# Editing a nanobody against a PqqD family chaperone

How does a protein grip a surface where acidic side chains, which favor water, lie among oily ones and beside the backbone of a strand? That is the problem posed by this site on a PqqD family peptide modification chaperone from Bacteroidales.

Target: MRLNSNLILRQVGGEYMIVNPFSETMDMAQVYSLNETAAWLWKQLENKEFTVDEAGALLCNEYEVNKDTARNDANELCRQWLETGLAIE

Starting nanobody: QVQLQESGGGLVQAGGSLRLSCAASGFTVSTAFVGWYRQAPGKEREFVAAISSGGGTYYADSVKGRFTISRDNAKNTVYLQMNSLKPEDTAVYYCAASLGWVQPNGRYWGQGTQVTVSS

Computed backbone of the complex, before any changes:
């Protein structure tokens, strides 16, 4: 899977927001935010193809979270990103 | 309707400990990503620690080994145990919640609790 290349991550204060800089329609009113860990992972995965296993390994190595827990979190994160269009197959 | 209430801040000597509590209402903490952030005077707010819905615990490098995040689902509350406190840990500590790894609109924030570590 890969991140939607039409979307960019912007940090505004303490918020991490996903925006489409090329859209000015009312559909831009649907703005997504990421938590701190998801925002970090987004930056690592920009401009490349990745798997759930690769995303989980990144979380495990950066945050020293248990390997099985990191894989489960990455699976849930990737599922939510696919459902919202932040990631594409 | 979503509310987060921090408590447990105060004045403590360097090397001491505090436990912060974040009591949540309007959502279930076990289905959310709940975290702690801090802001010292004249600095940007920074990430401290978080617990995912799956129970994954995430820490900033500056607090690893000293701080422990946990949750009590029966009390709908998230805790931050802060040990070996340093003057550099002095800040207002905020609890924040995201409903998942991605959500519409911004995160939910508490009002903050002051932690002051004297040397």
């Amino acid at each position: 899977m890969r991140l939607n290349s039409n979307l960019i991550l912007r940090q505004v204060g303490g918020e991490y927001m996903i925006v489409n800089p090329f859209s000015e329609t009312m559909d831009m009113a649907q703005v997504y935010s990421l938590n701190e860990t998801a925002a970090w992972l987004w930056k690592q995965l920009e401009n490349k193809e990745f798997t759930v296993d690769e995303a989980g390994a990144l979380l495990c190595n950066e945050y020293e979270v248990n390997k099985d827990t990191a894989r489960n979190d990455a699976n849930e994160l990737c599922r939510q990103w696919l459902e919202t269009g932040l990631a594409i197959e | 309707q979503v509310q987060l209430q921090e408590s447990g801040g105060g004045l403590v000597q360097a090397g001491g400990s505090l436990r912060l509590s974040c009591a949540a209402s309007g959502f279930t903490v076990s289905t959310a990503f709940v975290g702690w952030y801090r802001q010292a005077p004249g600095k940007e707010r920074e990430f401290v620690a978080a617990i995912s819905s799956g129970g994954g615990t995430y820490y900033a490098d500056s607090v690893k080994g000293r701080f422990t995040i946990s949750r009590d689902n029966a009390k709908n509350t998230v805790y931050l145990q802060m040990n070996s406190l340093k003057p550099e840990d002095t800040a207002v500590y905020y609890c924040a919640a995201s409903l998942g790894w991605v959500q519409p609109n911004g995160r939910y924030w508490g009002q903050g609790t002051q932690v002051t570590v004297s040397s």

All structures and effects on binding here are computed, so they are plausible guesses rather than measurements. Each variant is made from and compared with the template, the best design so far. Numbering runs sequentially along each chain, and edits always refer to the binder.

## 1. Y58W

Problem: In CDR2, binder Tyr58 rests against target Thr37, Tyr63 and Val65 and hydrogen-bonds to Asp73. What does a larger ring do?

Solution: Predicted binding is about the same, and the template stays. Tryptophan keeps these contacts and adds target Leu59, Thr69 and Ala70, but shifts elsewhere in the interface may offset the gain.

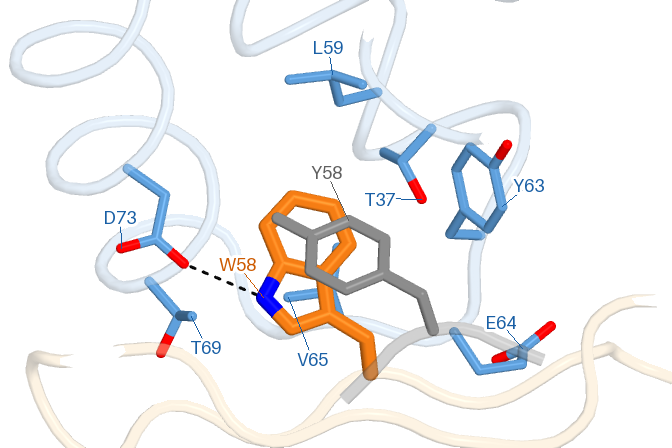
Y58W near target Thr37, Tyr63 and Asp73, with the old side chain gray, the new one orange and target residues blue. Here and below, any dashes link polar atoms that lie close in one sampled model; only those that persist from model to model count as bonds in the text.

## 2. T57K+L99R

Problem: Binder Thr57 in CDR2 grazes target Val65, while Leu99 in CDR3 has no steady partner. What follows from making both positive?

Solution: The pair is predicted to strengthen binding and enters the template. Neither residue gains a contact. Longer-range attraction to the acidic target could explain the result, though neither edit can be credited alone.

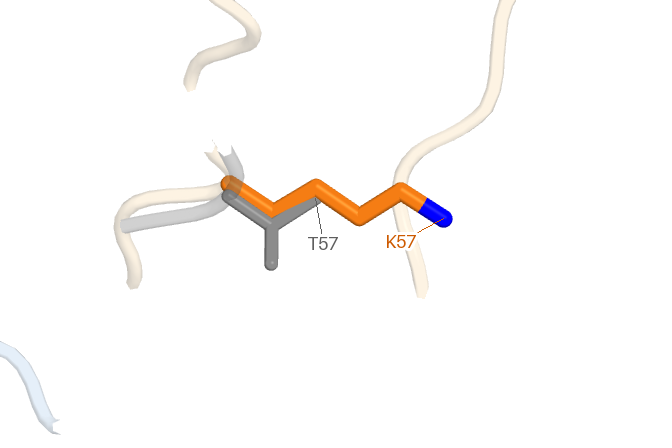
T57K, with no target residue close enough to draw.

## 3. N105V+G106L+R107H

Problem: In CDR3, Asn105 touches target Ala29 and pairs backbones with Val31. Binder Gly106 skims target Ser33, and binder Arg107 bonds to the target's Gly14 backbone and Glu15 carboxylate. How does replacing all three fare?

Solution: It is predicted to weaken binding greatly, so the template stands. No reliable binding pose emerges. Losing the salt bridge to target Glu15 or crowding the loop could be responsible.

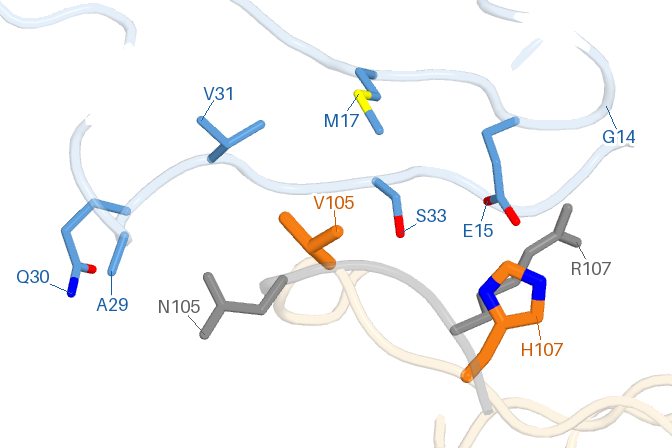
R107H and N105V with target Glu15, Val31 and Ser33.

## 4. G56N

Problem: Gly56 in CDR2 lightly touches target Val65, Thr69 and Asp73. What happens when it gains an amide side chain?

Solution: The edit is predicted to weaken binding and is dropped. Asparagine adds hydrogen bonds to target Thr69 and Asp73, so the contacts do not explain the loss. Perhaps the turn needs glycine's flexibility.

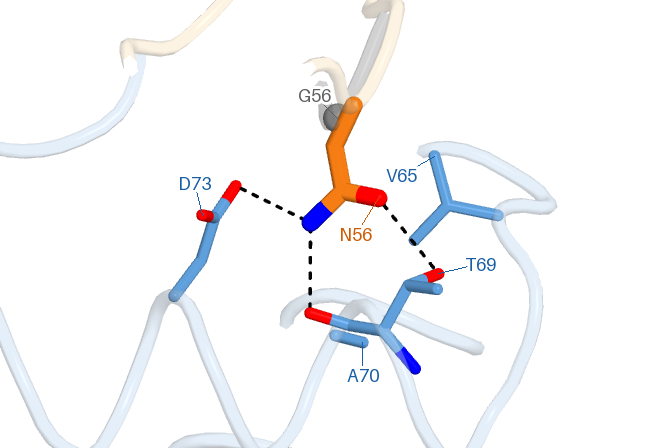
G56N beside target Val65, Thr69 and Asp73.

## 5. F33I+G54K+N105S

Problem: Phe33 in CDR1 leans on target Asn35, and Gly54 in CDR2 brushes target Thr69 and Asp73. Binder Asn105 meets target Ala29 and Val31. What is the combined effect?

Solution: Together the edits are predicted to strengthen binding, and all are carried forward. Binder Ile33 only grazes target Asn35, while binder Lys54 lies near target Asp73 and Glu76. The backbone of binder Ser105 bonds to target Ser33 instead of Val31, and binder Val102 regains contact with target Gln80 and Trp81. Charge or packing may help, but the contributions are not separated.

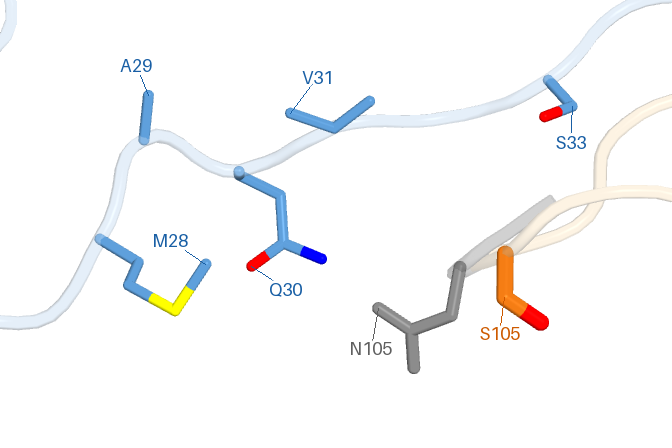
N105S near target Ala29, Val31 and Ser33.

## 6. I33N+G100Y

Problem: Binder Ile33 has only glancing contact with target Asn35, as does CDR3's Gly100 with target Gln80. How do an amide and a ring fare here?

Solution: This variant is predicted to weaken binding sharply and is set aside. Its placement on the target is uncertain. A bulky residue replacing glycine may distort CDR3.

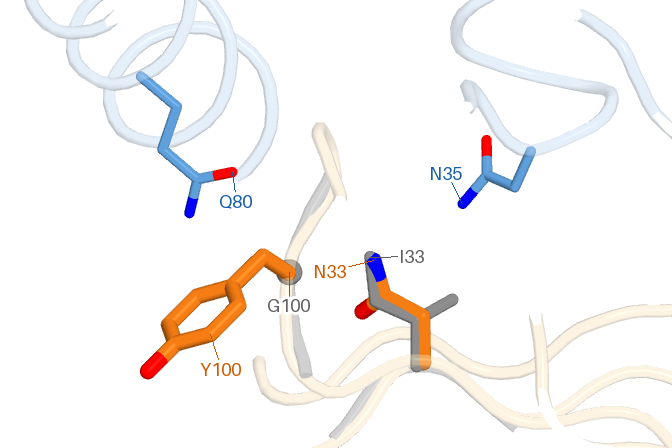
G100Y and I33N with target Asn35 and Gln80.

## 7. G56T+Y58L+G106A

Problem: Binder Tyr58 lies against target Thr37, Tyr63 and Val65 and bonds to Asp73. Binder Gly56 and Gly106 sit lightly by target Thr69 and Ser33, respectively. What does changing all three do?

Solution: The template stays, because the edits are predicted to weaken binding greatly. There is no dependable pose to inspect. Leucine cannot supply tyrosine's hydrogen bond, and either glycine site may lack room.

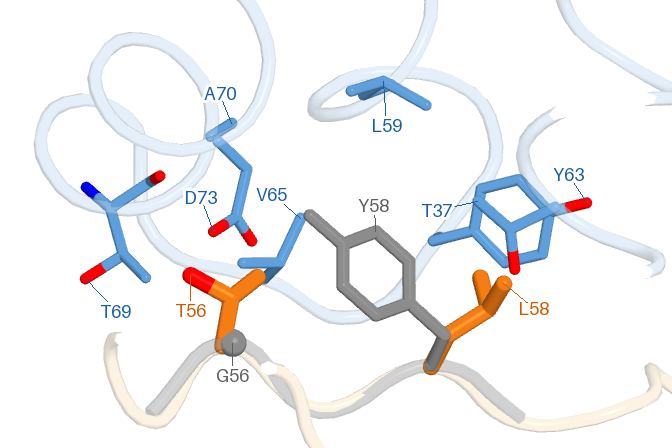
Y58L and G56T, laid onto the template's pose, near target Tyr63, Val65 and Asp73.

## 8. S105N

Problem: Binder Ser105 hydrogen-bonds through its backbone to target Ser33. Does returning to asparagine matter?

Solution: The reversal is predicted to strengthen binding and becomes the template. Asparagine keeps that bond and restores backbone pairing with target Val31. Binder Arg107 also settles against target Glu15 and Asn35, although binder Val102 loses target Trp81. Asparagine probably helps align CDR3 with the target strand.

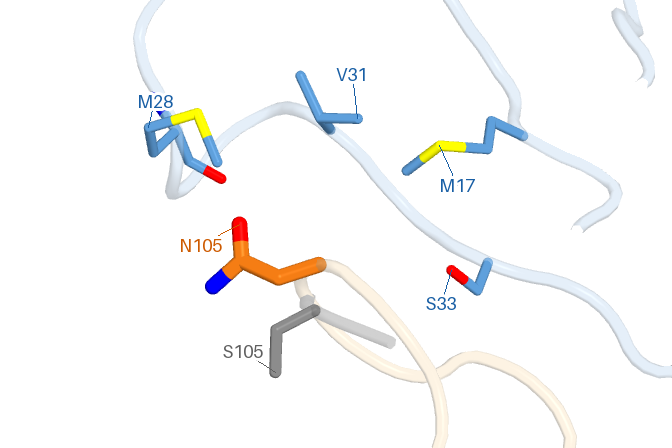
S105N beside target Val31 and Ser33.

## 9. W101N+G106Y

Problem: Trp101 in CDR3 nestles among target Asn35, Thr37, Asp73, Glu76, Leu77 and Gln80. Binder Gly106 skims target Glu15 and Ser33. What if the first shrinks and the second grows?

Solution: The exchange is predicted to weaken binding severely and is discarded. No trustworthy complex results. Asparagine probably cannot fill the space left by tryptophan, and tyrosine may add crowding.

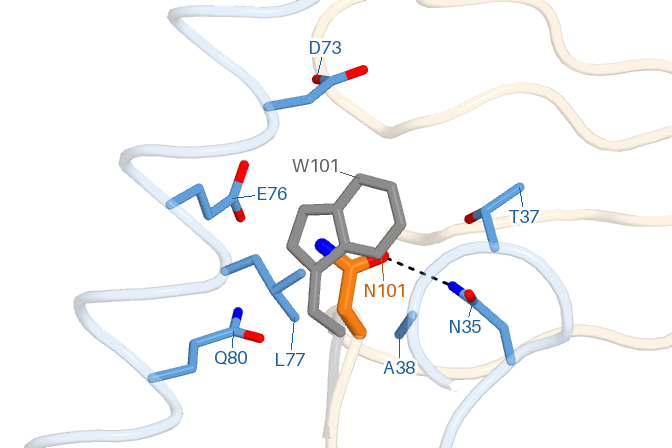
W101N among target Thr37, Leu77 and Gln80.

## 10. S52I+Q103I+R107N

Problem: Ser52 in CDR2 hydrogen-bonds to target Asp73, and Gln103 in CDR3 pairs backbones with target Ser33. Binder Arg107 forms salt bridges with target Glu15 and Glu36. How do their replacements fare?

Solution: They are predicted to weaken binding greatly, and none is kept. The pose is unresolved, but isoleucine lacks serine's hydroxyl and asparagine lacks arginine's charge, which probably leaves target acids without partners.

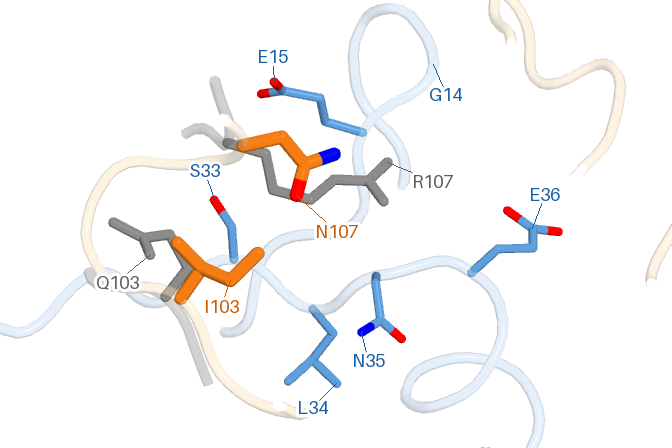
R107N and Q103I with target Glu15, Ser33 and Glu36.

## 11. G100D+P104E+R107S

Problem: In CDR3, Gly100 grazes target Gln80, Pro104 rests on target Tyr32, and Arg107 pairs with target Glu15 and Glu36. What does a more negative loop do?

Solution: It is predicted to weaken binding by a wide margin, leaving the template unchanged. Binder Asp100 bonds to target Gln80 but approaches the like-charged Glu76, while binder Glu104 still touches target Tyr32. Both salt bridges vanish, as does backbone pairing with target Val31. Charge mismatch is a likely contributor.

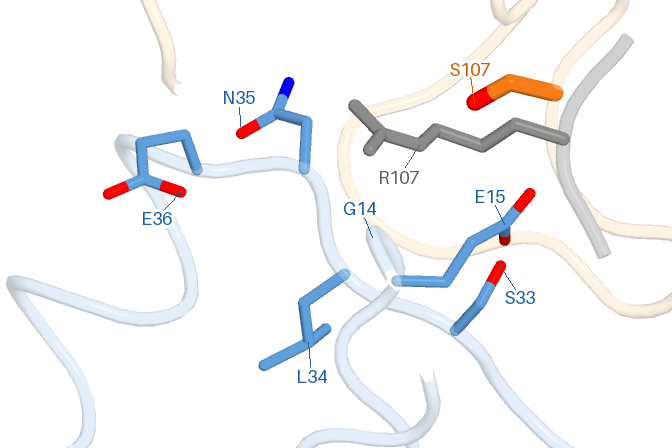
R107S near target Glu15, Asn35 and Glu36.

## 12. K54G

Problem: Binder Lys54 now lies against target Asn72. What does removing its side chain do?

Solution: Predicted binding hardly changes, and the template keeps lysine. Glycine only brushes target Thr69 and Asp73, which suggests that the lysine's contact and charge contribute little.

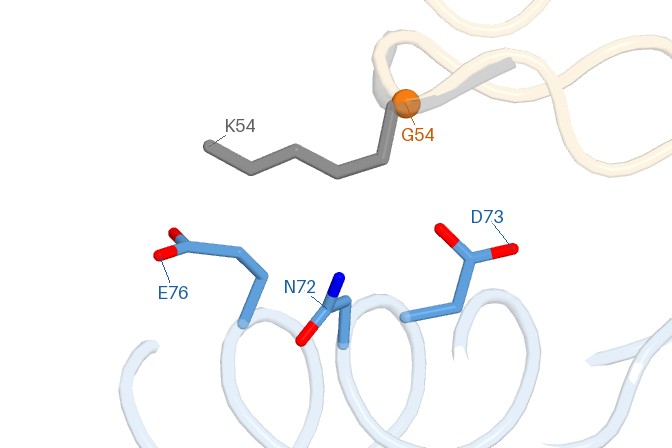
K54G beside target Asn72, Asp73 and Glu76.

## 13. I33H+K54S

Problem: Binder Ile33 skims target Asn35, and binder Lys54 touches target Asn72. How do histidine and serine compare?

Solution: The pair is predicted to weaken binding and is not adopted. Histidine still skims target Asn35, and serine bonds to target Asp73. Losses elsewhere may outweigh that bond: binder Val102 leaves target Gln80, and binder Arg107 loses its salt bridge to target Glu36.

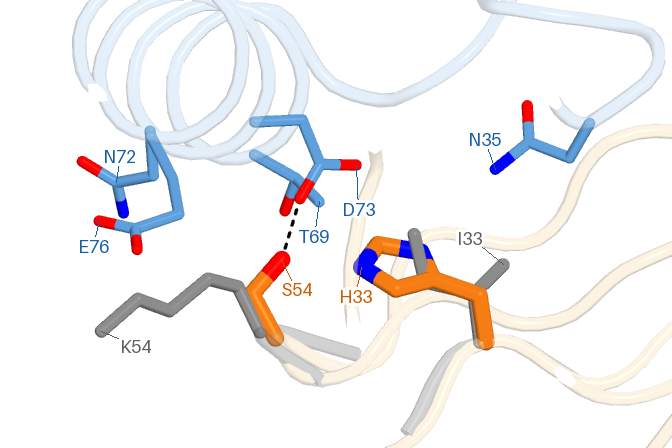
K54S and I33H with target Asn35, Asn72 and Asp73.

## 14. I33N

Problem: Binder Ile33 just reaches target Asn35. What does asparagine do on its own?

Solution: Binding is predicted to stay about level, so isoleucine remains. The light contact persists, although binder Tyr37 and Arg107 lose their links to target Glu36. This tolerance points to G100Y, alone or in combination, as the trouble in variant 6.

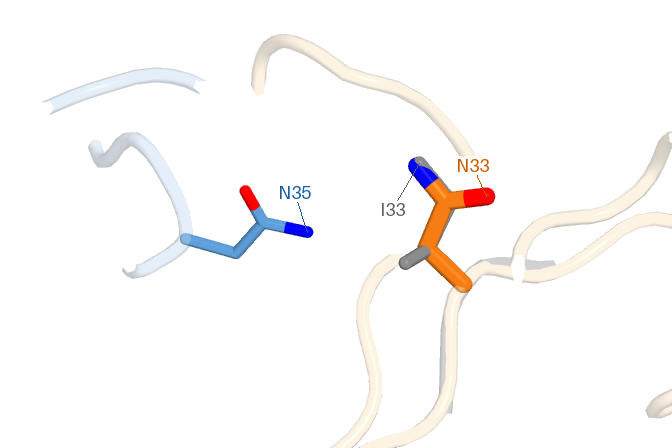
I33N beside target Asn35.

## 15. G56Y+Y58L+Y59H

Problem: In CDR2, Gly56 grazes target Thr69 and Asp73, and Tyr59 grazes target Tyr63. Binder Tyr58 covers target Thr37, Leu59, Tyr63 and Val65 and bonds to Asp73. What comes of redistributing the rings?

Solution: Doing so is predicted to weaken binding greatly, and the template holds. No convincing pose is found. Variant 7 shares Y58L, but both variants also replace binder Gly56, so either position could be responsible.

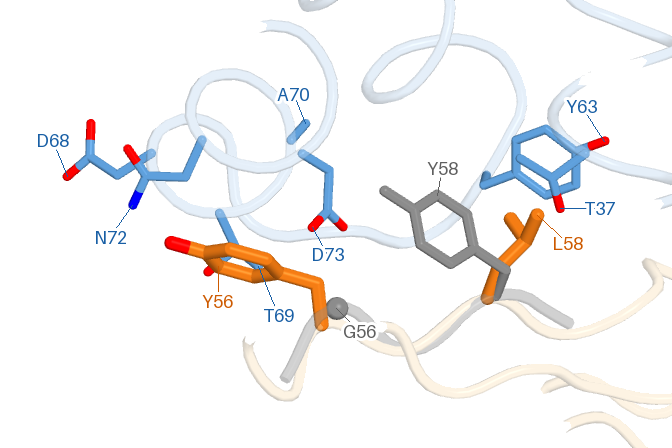
Y58L and G56Y, laid onto the template's pose, near target Tyr63, Thr69 and Asp73.

## 16. V102I+Q103S

Problem: In CDR3, Val102 fits against target Tyr32, Gln80 and Leu86, while binder Gln103 pairs backbones with target Ser33. What if one lengthens and the other shortens?

Solution: These edits are predicted to weaken binding and are left out. Isoleucine trades target Leu86 for Leu34 and Trp81, and serine keeps the backbone pairing. However, binder Asn105 loses its bonds to target Val31 and Ser33, suggesting that the loop shifts.

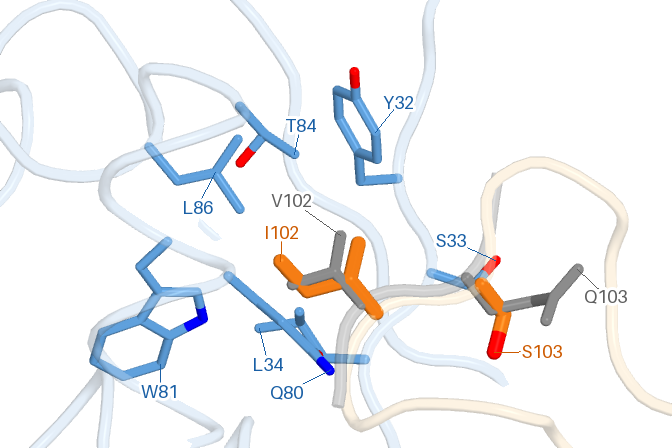
V102I and Q103S near target Tyr32, Ser33, Trp81 and Leu86.

## What this target wants

The best design is variant 8, carrying F33I+G54K+T57K+L99R. Relative to the start, this combination is predicted to strengthen binding greatly, and its interface is modelled with confidence.

Final nanobody: QVQLQESGGGLVQAGGSLRLSCAASGFTVSTAIVGWYRQAPGKEREFVAAISSKGGKYYADSVKGRFTISRDNAKNTVYLQMNSLKPEDTAVYYCAASRGWVQPNGRYWGQGTQVTVSS

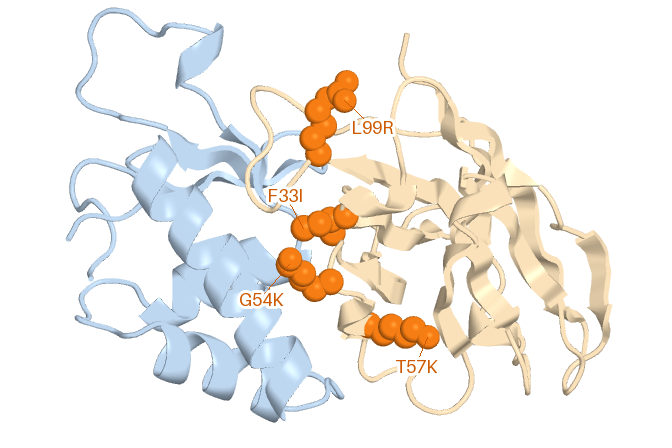
The final complex, with the target pale blue, the binder pale orange and side chains that differ from the start as orange spheres.

The predictions favor a CDR3 that combines packing with backbone pairing. The binder's large Trp101 lies against the target helix bearing Leu77, and its compact Val102 and Pro104 meet target Tyr32. Binder Gln103 and Asn105 pair with the target strand, with asparagine preferred over serine at 105. In CDR2, position 58 suits an aromatic hydrogen-bond donor, either tyrosine or tryptophan.

The predictions also favor partners for the target's acids: binder Arg107 for Glu15 and Glu36, binder Ser52 and Tyr58 for Asp73, and framework Tyr37 and Trp109 for Glu36 and Glu15, respectively. Positive charge at binder positions 57 and 99, tested together, appears useful, while positions 33 and 54 tolerate some change.

The predictions disfavor an acidic CDR3, removal of binder Trp101 or Arg107, and larger residues at binder Gly56, Gly100 or Gly106, although only Gly56 among these is tested alone. Extra contacts do not by themselves mean stronger predicted binding.